The target is the IDEAL domain-containing protein.

Target sequence: MIVQVQYMKPFYTKVTGNKLRLVFAYQYFSILKDSEVFHFIPIEGKEIIIDLDTQQIKNQNEVFVFQKNNRFAKLHLYELSFIDSFQEKINEIISNATGKKVVDVPDEVVEIANNLIEEIVAFNKNNLIDKLLDAKDFDGLTKIME

Starting minibinder sequence: NLDEELDEIIADAISNFRNIKRIIERRIAELGSKNPEAVKVLEELLEFQEENSKEIVEEALELKRRQ

Co-folded model of the target and the binder:
Amino acid sequence: MIVQVQYMKPFYTKVTGNKLRLVFAYQYFSILKDSEVFHFIPIEGKEIIIDLDTQQIKNQNEVFVFQKNNRFAKLHLYELSFIDSFQEKINEIISNATGKKVVDVPDEVVEIANNLIEEIVAFNKNNLIDKLLDAKDFDGLTKIME
Amino acid sequence: NLDEELDEIIADAISNFRNIKRIIERRIAELGSKNPEAVKVLEELLEFQEENSKEIVEEALELKRRQ
């Protein structure tokens, strides 16, 4: 199994004290797994929490789920941490956070931003349901309706 | 087939950004002049999502050209 990070763009970031939170939405985080592209979906974990003093990921046991049609891949953040392309993207994001190349969302906007993510996810789930119905893939429909 | 995967990535990126733009613009309109600071953040977020979508499409087109 060969995994590389294709894209890793947070939907927004949030700095609280010495922690940097990277919050992801559908399709801004994709991996290439055995030459196939899987897209992140926030049905389990959806954020990476970085200690800015140590530059280490604090929530290493968080599970990120990636989807291609009716197939799913689950990876712990500690598993992603062994991938060079993941570390390169993390380092870039940490550097950009001090240079304002990502959007930092203040407290009063966080709920709005999270609701936007939920709407994006619902839209993409409905599109997938329509695609599986058109293909008559009833096994796939059962998997995503759980 | 990598070429079909890249076509799907491009189509999805365009469709997803169109939906993201609609959702964010609706929320901006709902906030209106009542919360100009939130509107400013949402406008920055929309620009960020547009740039992300553009980068995804451009990278996928580059990979297709190398095929």
């Amino acid at each position: 199994m060969i995994v590389q990070v294709q894209y890793m763009k947070p939907f927004y970031t949030k700095v609280t004290g010495n922690k940097l939170r990277l919050v992801f939405a559908y399709q801004y985080f994709s991996i290439l797994k055995d030459s196939e592209v899987f897209h992140f979906i926030p049905i389990e974990g959806k954020e990476i929490i970085i200690d800015l003093d140590t530059q280490q990921i604090k929530n290493q046991n968080e599970v990120f789920v990636f989807q291609k049609n009716n197939r799913f891949a689950k990876l712990h953040l500690y598993e992603l941490s062994f991938i060079d392309s993941f570390q390169e993207k993390i380092n870039e994001i940490i550097s950009n956070a001090t240079g304002k190349k990502v959007v930092d969302v203040p407290d009063e906007v966080v709920e709005i931003a999270n609701n936007l993510i939920e709407e994006i996810v619902a839209f993409n789930k409905n599109n997938l349901i329509d695609k599986l119905l058109d293909a008559k893939d009833f096994d796939g429909l059962t998997k995503i309706m759980e | 087939n990598l070429d079909e995967e890249l076509d799907e990535i491009i189509a999805d990126a365009i469709s997803n950004f169109r939906n993201i733009k609609r959702i964010i613009e609706r929320r901006i309109a709902e906030l209106g002049s009542k919360n100009p600071e939130a509107v400013k953040v949402l406008e920055e977020l929309l620009e960020f999502q547009e740039e992300n979508s553009k980068e995804i499409v451009e990278e996928a087109l580059e990979l297709k050209r190398r095929q």

All structures and binding outcomes described here come from prediction rather than experiment.

Round 1 places p.Val41Phe in the binder's second helix, and computed binding goes down. Val41 rests on target Pro106 and Val109; the ring keeps Val109 and exchanges Pro106 for Val103, Val105 and Ala113. Binder Leu42 loses target Ile112, suggesting that the bulky ring fits at its neighbour's expense. The starting design remains the baseline.

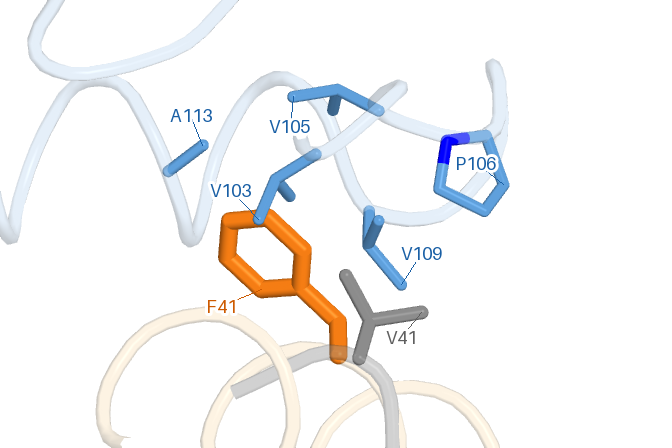
Binder p.Val41Phe (old side chain gray, new orange) with target Val103, Val105, Pro106, Val109 and Ala113 (blue). These views use one predicted model apiece and draw its polar contacts as dashes; the description keeps to bonds found in a majority of the models.

In round 2, p.Asn19Ser in the binder's first helix is predicted to be tolerated. Both side chains lie against target Phe123, so the amide appears dispensable for this contact. With no gain, the substitution is not carried forward.

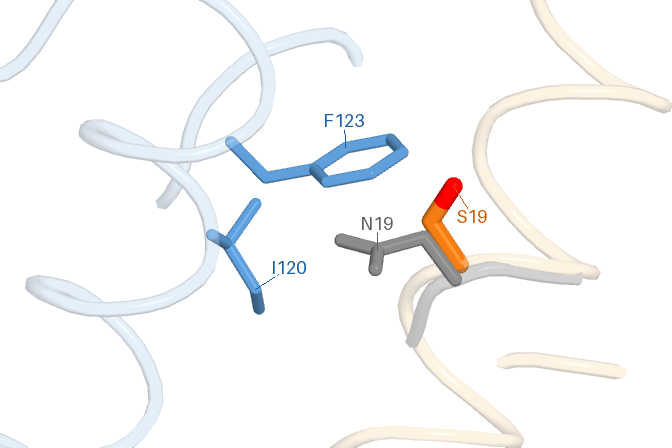
Binder p.Asn19Ser beside target Ile120 and Phe123.

Round 3 tests p.Ala13Lys, also in the first helix, and computed binding holds level. Alanine has no consistent partner, whereas lysine hydrogen-bonds to the backbone and side chain of target Gln27. These bonds may only repay the cost of desolvating and ordering a flexible side chain. The baseline keeps Ala13.

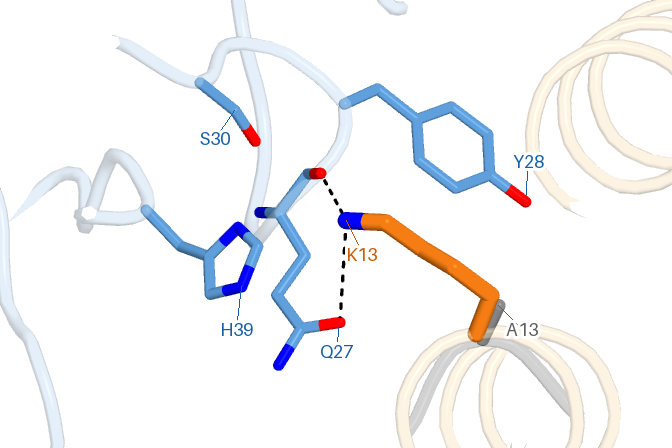
Binder p.Ala13Lys with target Gln27, Tyr28, Ser30 and His39.

With p.Asn19His, round 4 is expected neither to help nor to hurt. Histidine meets target Phe123 as asparagine does, with no evident benefit from its ring. Elsewhere, binder Glu37 comes near the like-charged target Glu108. The baseline is unchanged.

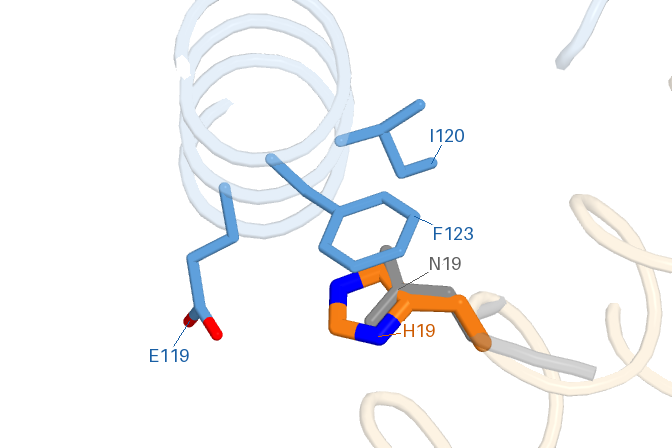
Binder p.Asn19His near target Glu119, Ile120 and Phe123.

Round 5 introduces p.Leu42Phe in the second helix, and computed binding goes up. Leucine reaches only target Ile112, while phenylalanine spans Ile112, Ala113 and Leu116, probably covering this hydrophobic helix face more fully. Binder Ile23 gains target Phe123, and binder Arg27 now touches and hydrogen-bonds to target Asn115. Hydrogen bonds from binder Asn16 to target Gln27 and from binder Gln49 to the target Phe11 backbone are lost. This variant becomes the baseline.

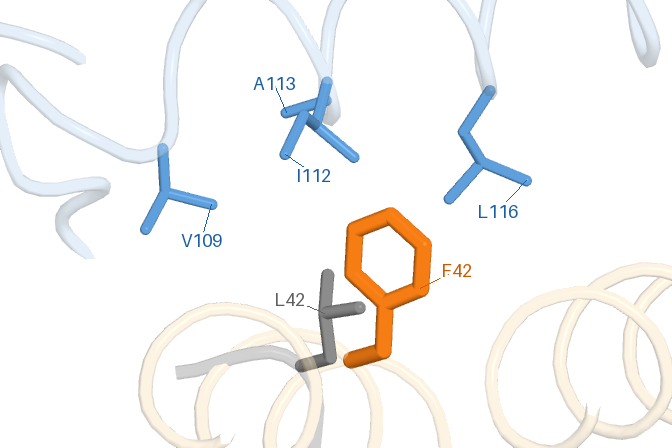
Binder p.Leu42Phe with target Val109, Ile112, Ala113 and Leu116.

In round 6, p.Asn52Ser, further along the second helix, is predicted to be damaging. Asparagine lies against target Lys9 and Tyr28, but serine only grazes Lys9 and seems too short to reach these loop residues properly. The baseline retains Asn52.

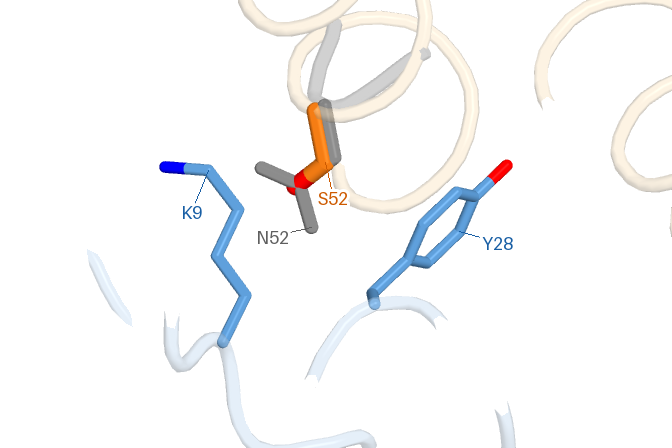
Binder p.Asn52Ser beside target Lys9 and Tyr28.

Round 7 makes p.Asn16Val in the first helix, which is expected to hurt. Valine preserves contact with target Tyr26 and Gln27 but cannot reproduce asparagine's hydrogen bond to the Tyr26 backbone. That loss may outweigh a new contact between binder Ile9 and target Tyr7 and the restored bond from binder Gln49 to the target Phe11 backbone. The substitution is dropped.

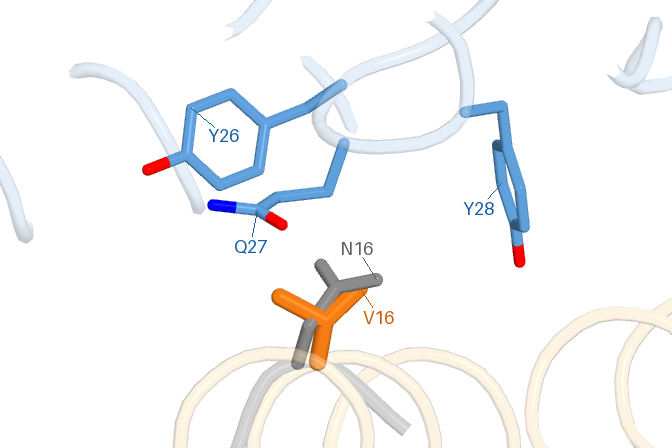
Binder p.Asn16Val with target Tyr26, Gln27 and Tyr28.

Round 8 applies p.Val41Leu, and computed binding goes up sharply. The binder shifts on the target, and position 41 leaves target Pro106 and Val109 for the strand residues Phe11 and Tyr12. Binder Ile24, Glu37 and Leu45 gain target Ile120, Pro106 and Leu116, respectively, while binder Glu5, Ile9 and Arg27 lose a salt bridge to Lys68, packing with Val37 and a hydrogen bond to Asn115. Leucine, longer than valine and more pliable than phenylalanine, may allow a better seating of both helices. The new baseline carries p.Val41Leu/p.Leu42Phe.

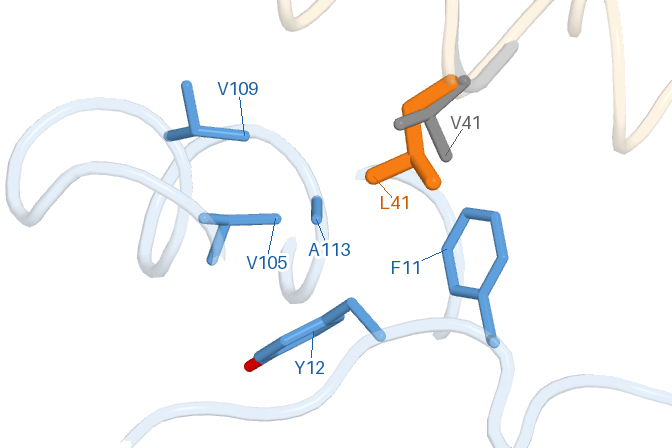
Binder p.Val41Leu, with the old binder overlaid on the new pose, among target Phe11, Tyr12, Val105, Val109 and Ala113.

In round 9, p.Glu37Leu in the second helix is predicted to be advantageous. Glutamate sits against target Pro106, whereas leucine settles on Val105. A nonpolar side chain plausibly suits this hydrophobic loop segment better than a carboxylate, even though binder Ala38 loosens its contact with target Val109. Leu37 joins the baseline.

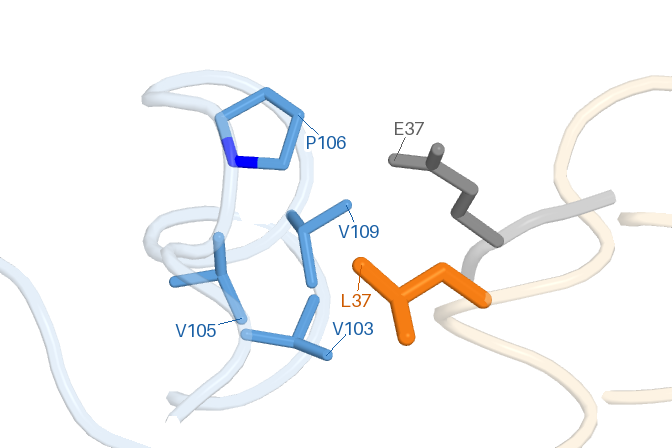
Binder p.Glu37Leu near target Val103, Val105, Pro106 and Val109.

Round 10 brings p.Arg27Gln to the first helix, and computed binding goes down. Arginine lies along target Leu116 and forms a salt bridge with Glu119; glutamine offers only a hydrogen bond to Glu119. The missing charge and packing probably matter more than an added contact between binder Phe42 and target Phe11. The baseline keeps Arg27.

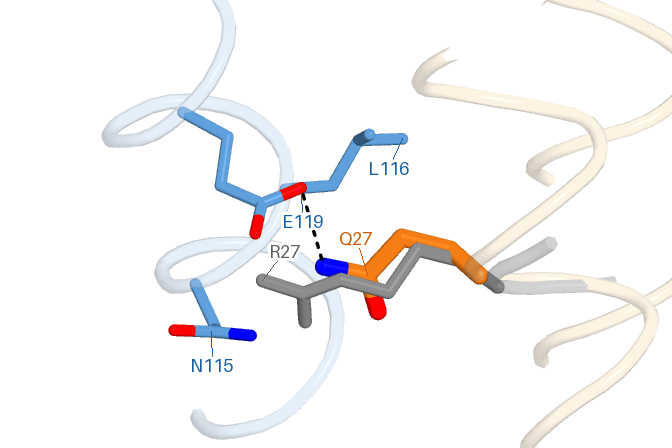
Binder p.Arg27Gln with target Asn115, Leu116 and Glu119.

The round 11 substitution, p.Ala38Gly in the second helix, is predicted to be tolerated. Alanine only brushes target Val109 and Ile112, and glycine brushes Val109, so the methyl group seems to contribute little. Elsewhere, binder Asn16 and Arg27 gain packing, while binder Asn16, Gln49 and Glu59 lose polar contacts. The baseline stands.

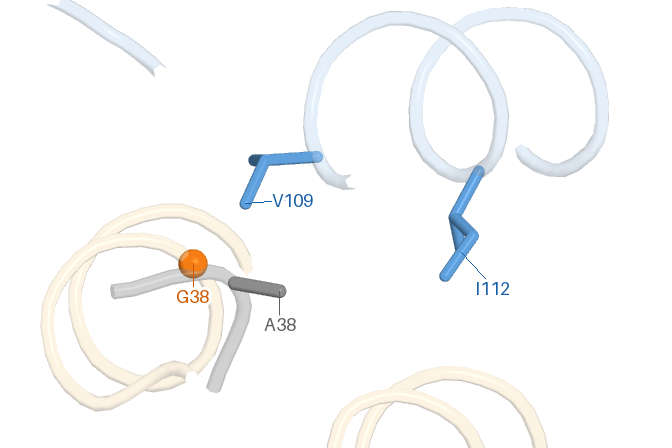
Binder p.Ala38Gly beside target Val109 and Ile112.

Round 12 tests p.Phe42Lys, which is expected to hurt badly. Phenylalanine covers target Ile112, Ala113 and Leu116, but the lysine variant cannot be placed reliably, so its contacts are unknown. A likely cause is the cost of burying a charge on the nonpolar patch where phenylalanine outperforms leucine. The baseline retains Phe42.

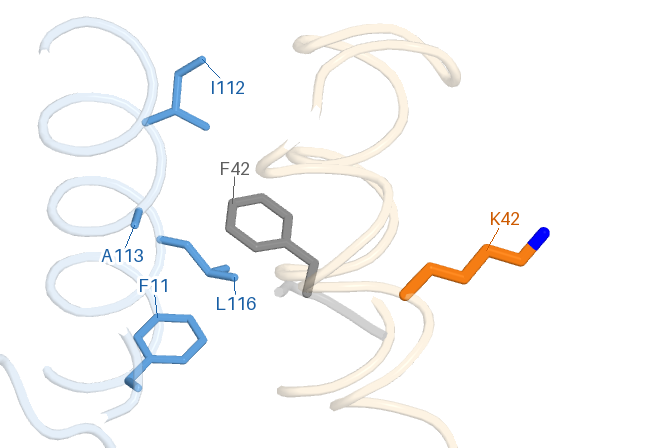
Binder p.Phe42Lys, overlaid on the earlier pose, with target Phe11, Ile112, Ala113 and Leu116.

With p.Leu45Lys in round 13, computed binding goes down steeply. This second-helix leucine lies against target Phe11 and Leu116, and its backbone hydrogen-bonds to Tyr28. Lysine instead bonds to the Phe11 backbone in a shifted pose, and binder Asn16, Leu41 and Glu44 lose their respective links to target Asn124, Phe11 and Lys9. The charge appears to disrupt a hydrophobic junction between target strand and helix. The variant is set aside.

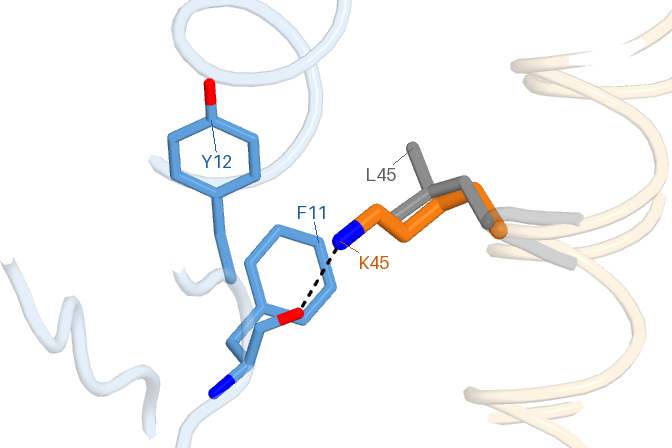
Binder p.Leu45Lys, with the old binder overlaid on the new pose, beside target Phe11 and Tyr12.

In round 14, p.Asn19Trp is predicted to be damaging. Tryptophan contacts target Phe123, as asparagine does. Binder Arg27 gains target Asn115, but binder Asn16 and Gln49 lose hydrogen bonds to target Asn124 and Gln27. Since serine and histidine are tolerated, albeit on an earlier baseline, the indole's bulk may be what disturbs the fit. The baseline keeps Asn19.

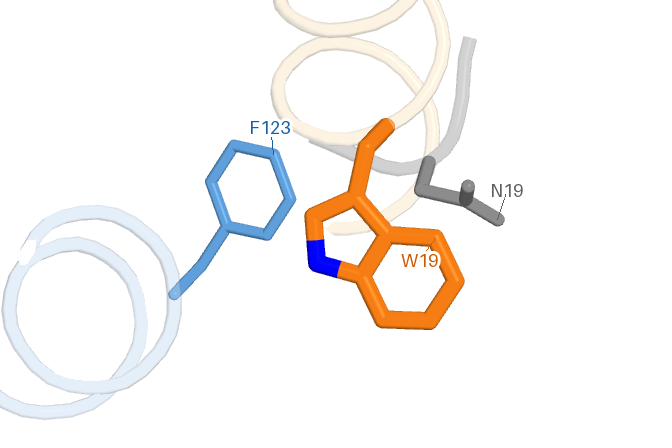
Binder p.Asn19Trp beside target Phe123.

Round 15 places p.Glu44Trp in the second helix, and computed binding goes down by a wide margin. Glutamate forms a salt bridge with target Lys9 and both touches and hydrogen-bonds to Tyr28; tryptophan finds no lasting partner. Binder Arg27 also loses target Leu116, and binder Gln49 its bonds to target Tyr26 and Gln27, suggesting that the carboxylate helps position the wider interface. The substitution is not kept.

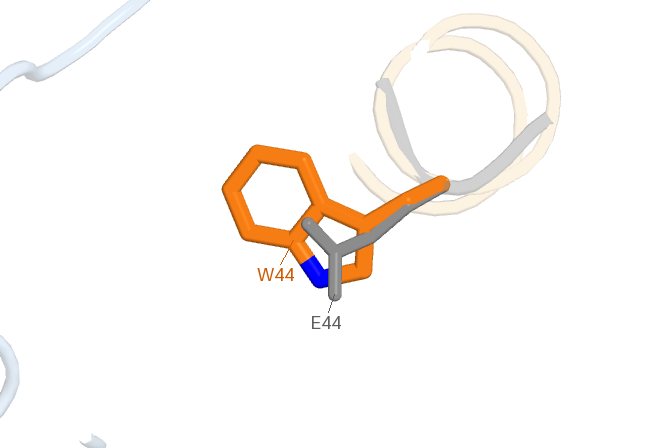
Binder p.Glu44Trp, with the old binder overlaid on the new pose and no target residue near enough to draw.

In round 16, p.Ile24Ala in the first helix is predicted to be severely damaging. Isoleucine fits against target Leu116 and Ile120, whereas alanine scarcely reaches Leu116, probably leaving a gap. Binder Ile20 loses target Phe123 and binder Glu44 loses target Tyr28, and new contacts from binder Ile9, Ile23 and Arg27 do not appear to compensate. The baseline is unchanged.

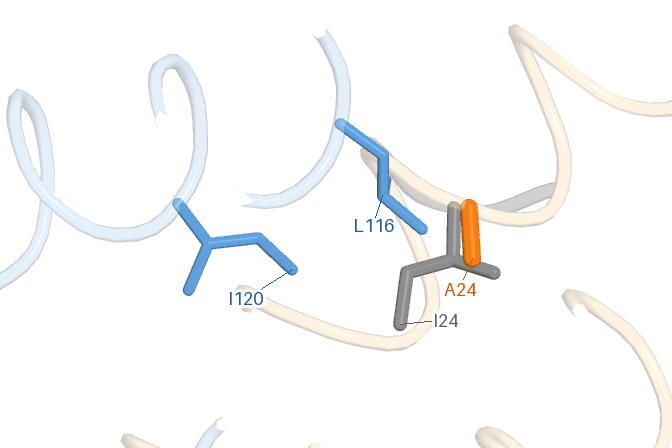
Binder p.Ile24Ala with target Leu116 and Ile120.

Round 17 introduces p.Arg27Met, which is expected to hurt greatly. Methionine keeps the contact with target Leu116 but cannot form the salt bridge to Glu119. Glutamine, which still hydrogen-bonds to Glu119, is less damaging, so the polar link appears to be the more important of arginine's roles. The baseline retains Arg27.

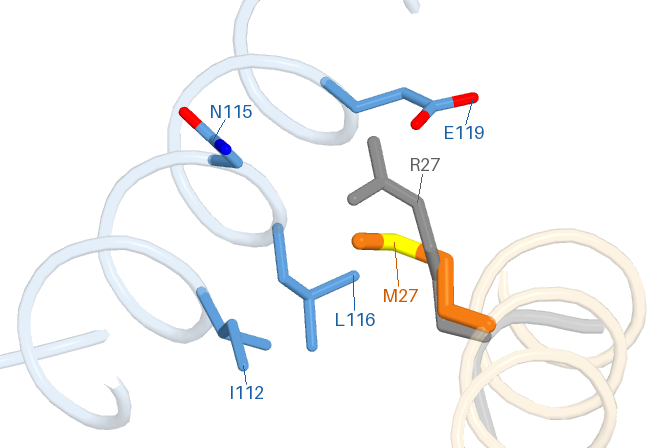
Binder p.Arg27Met near target Ile112, Asn115, Leu116 and Glu119.

The best design overall is the round 9 variant, p.Glu37Leu/p.Val41Leu/p.Leu42Phe. Its interface is modelled with confidence, and its computed binding is far above that of the start.

Final sequence: NLDEELDEIIADAISNFRNIKRIIERRIAELGSKNPLAVKLFEELLEFQEENSKEIVEEALELKRRQ

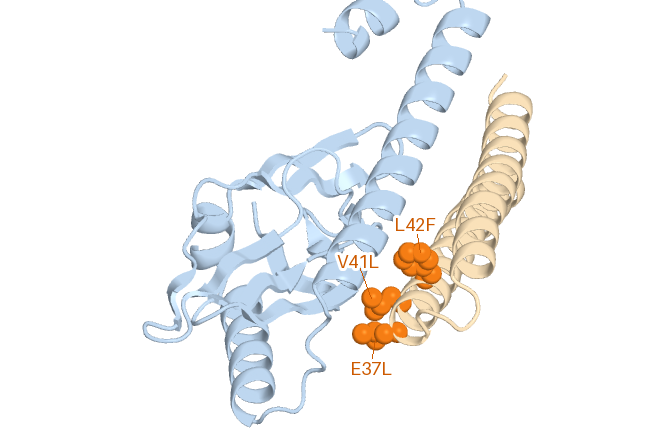
The whole final complex, with the target pale blue, the binder pale orange and the side chains that differ from the start as orange spheres.

The predictions favor a binder with a well-filled hydrophobic centre. On the second helix, this means aromatic Phe42 over target Ile112, Ala113 and Leu116, with leucines at 37 against target Val105, at 41 against target Phe11 and Tyr12, and at 45 against target Phe11 and Leu116. On the first helix, Ile24 supplies nonpolar bulk against target Leu116 and Ile120. Around this centre they favor matched charges: binder Arg27 with target Glu119, and binder Glu44 with target Lys9 and, through a hydrogen bond, Tyr28. Asparagine is preferred to valine at binder position 16 and to serine at 52, though both comparisons precede the shift in pose.

In the binder, the predictions argue against lysine at 42 or 45, truncation at 24, uncharged replacements at 27 or 44, phenylalanine at 41 and tryptophan at 19. Lysine at 13, serine or histidine at 19 and glycine at 38 are tolerated where tested, but bring no predicted gain.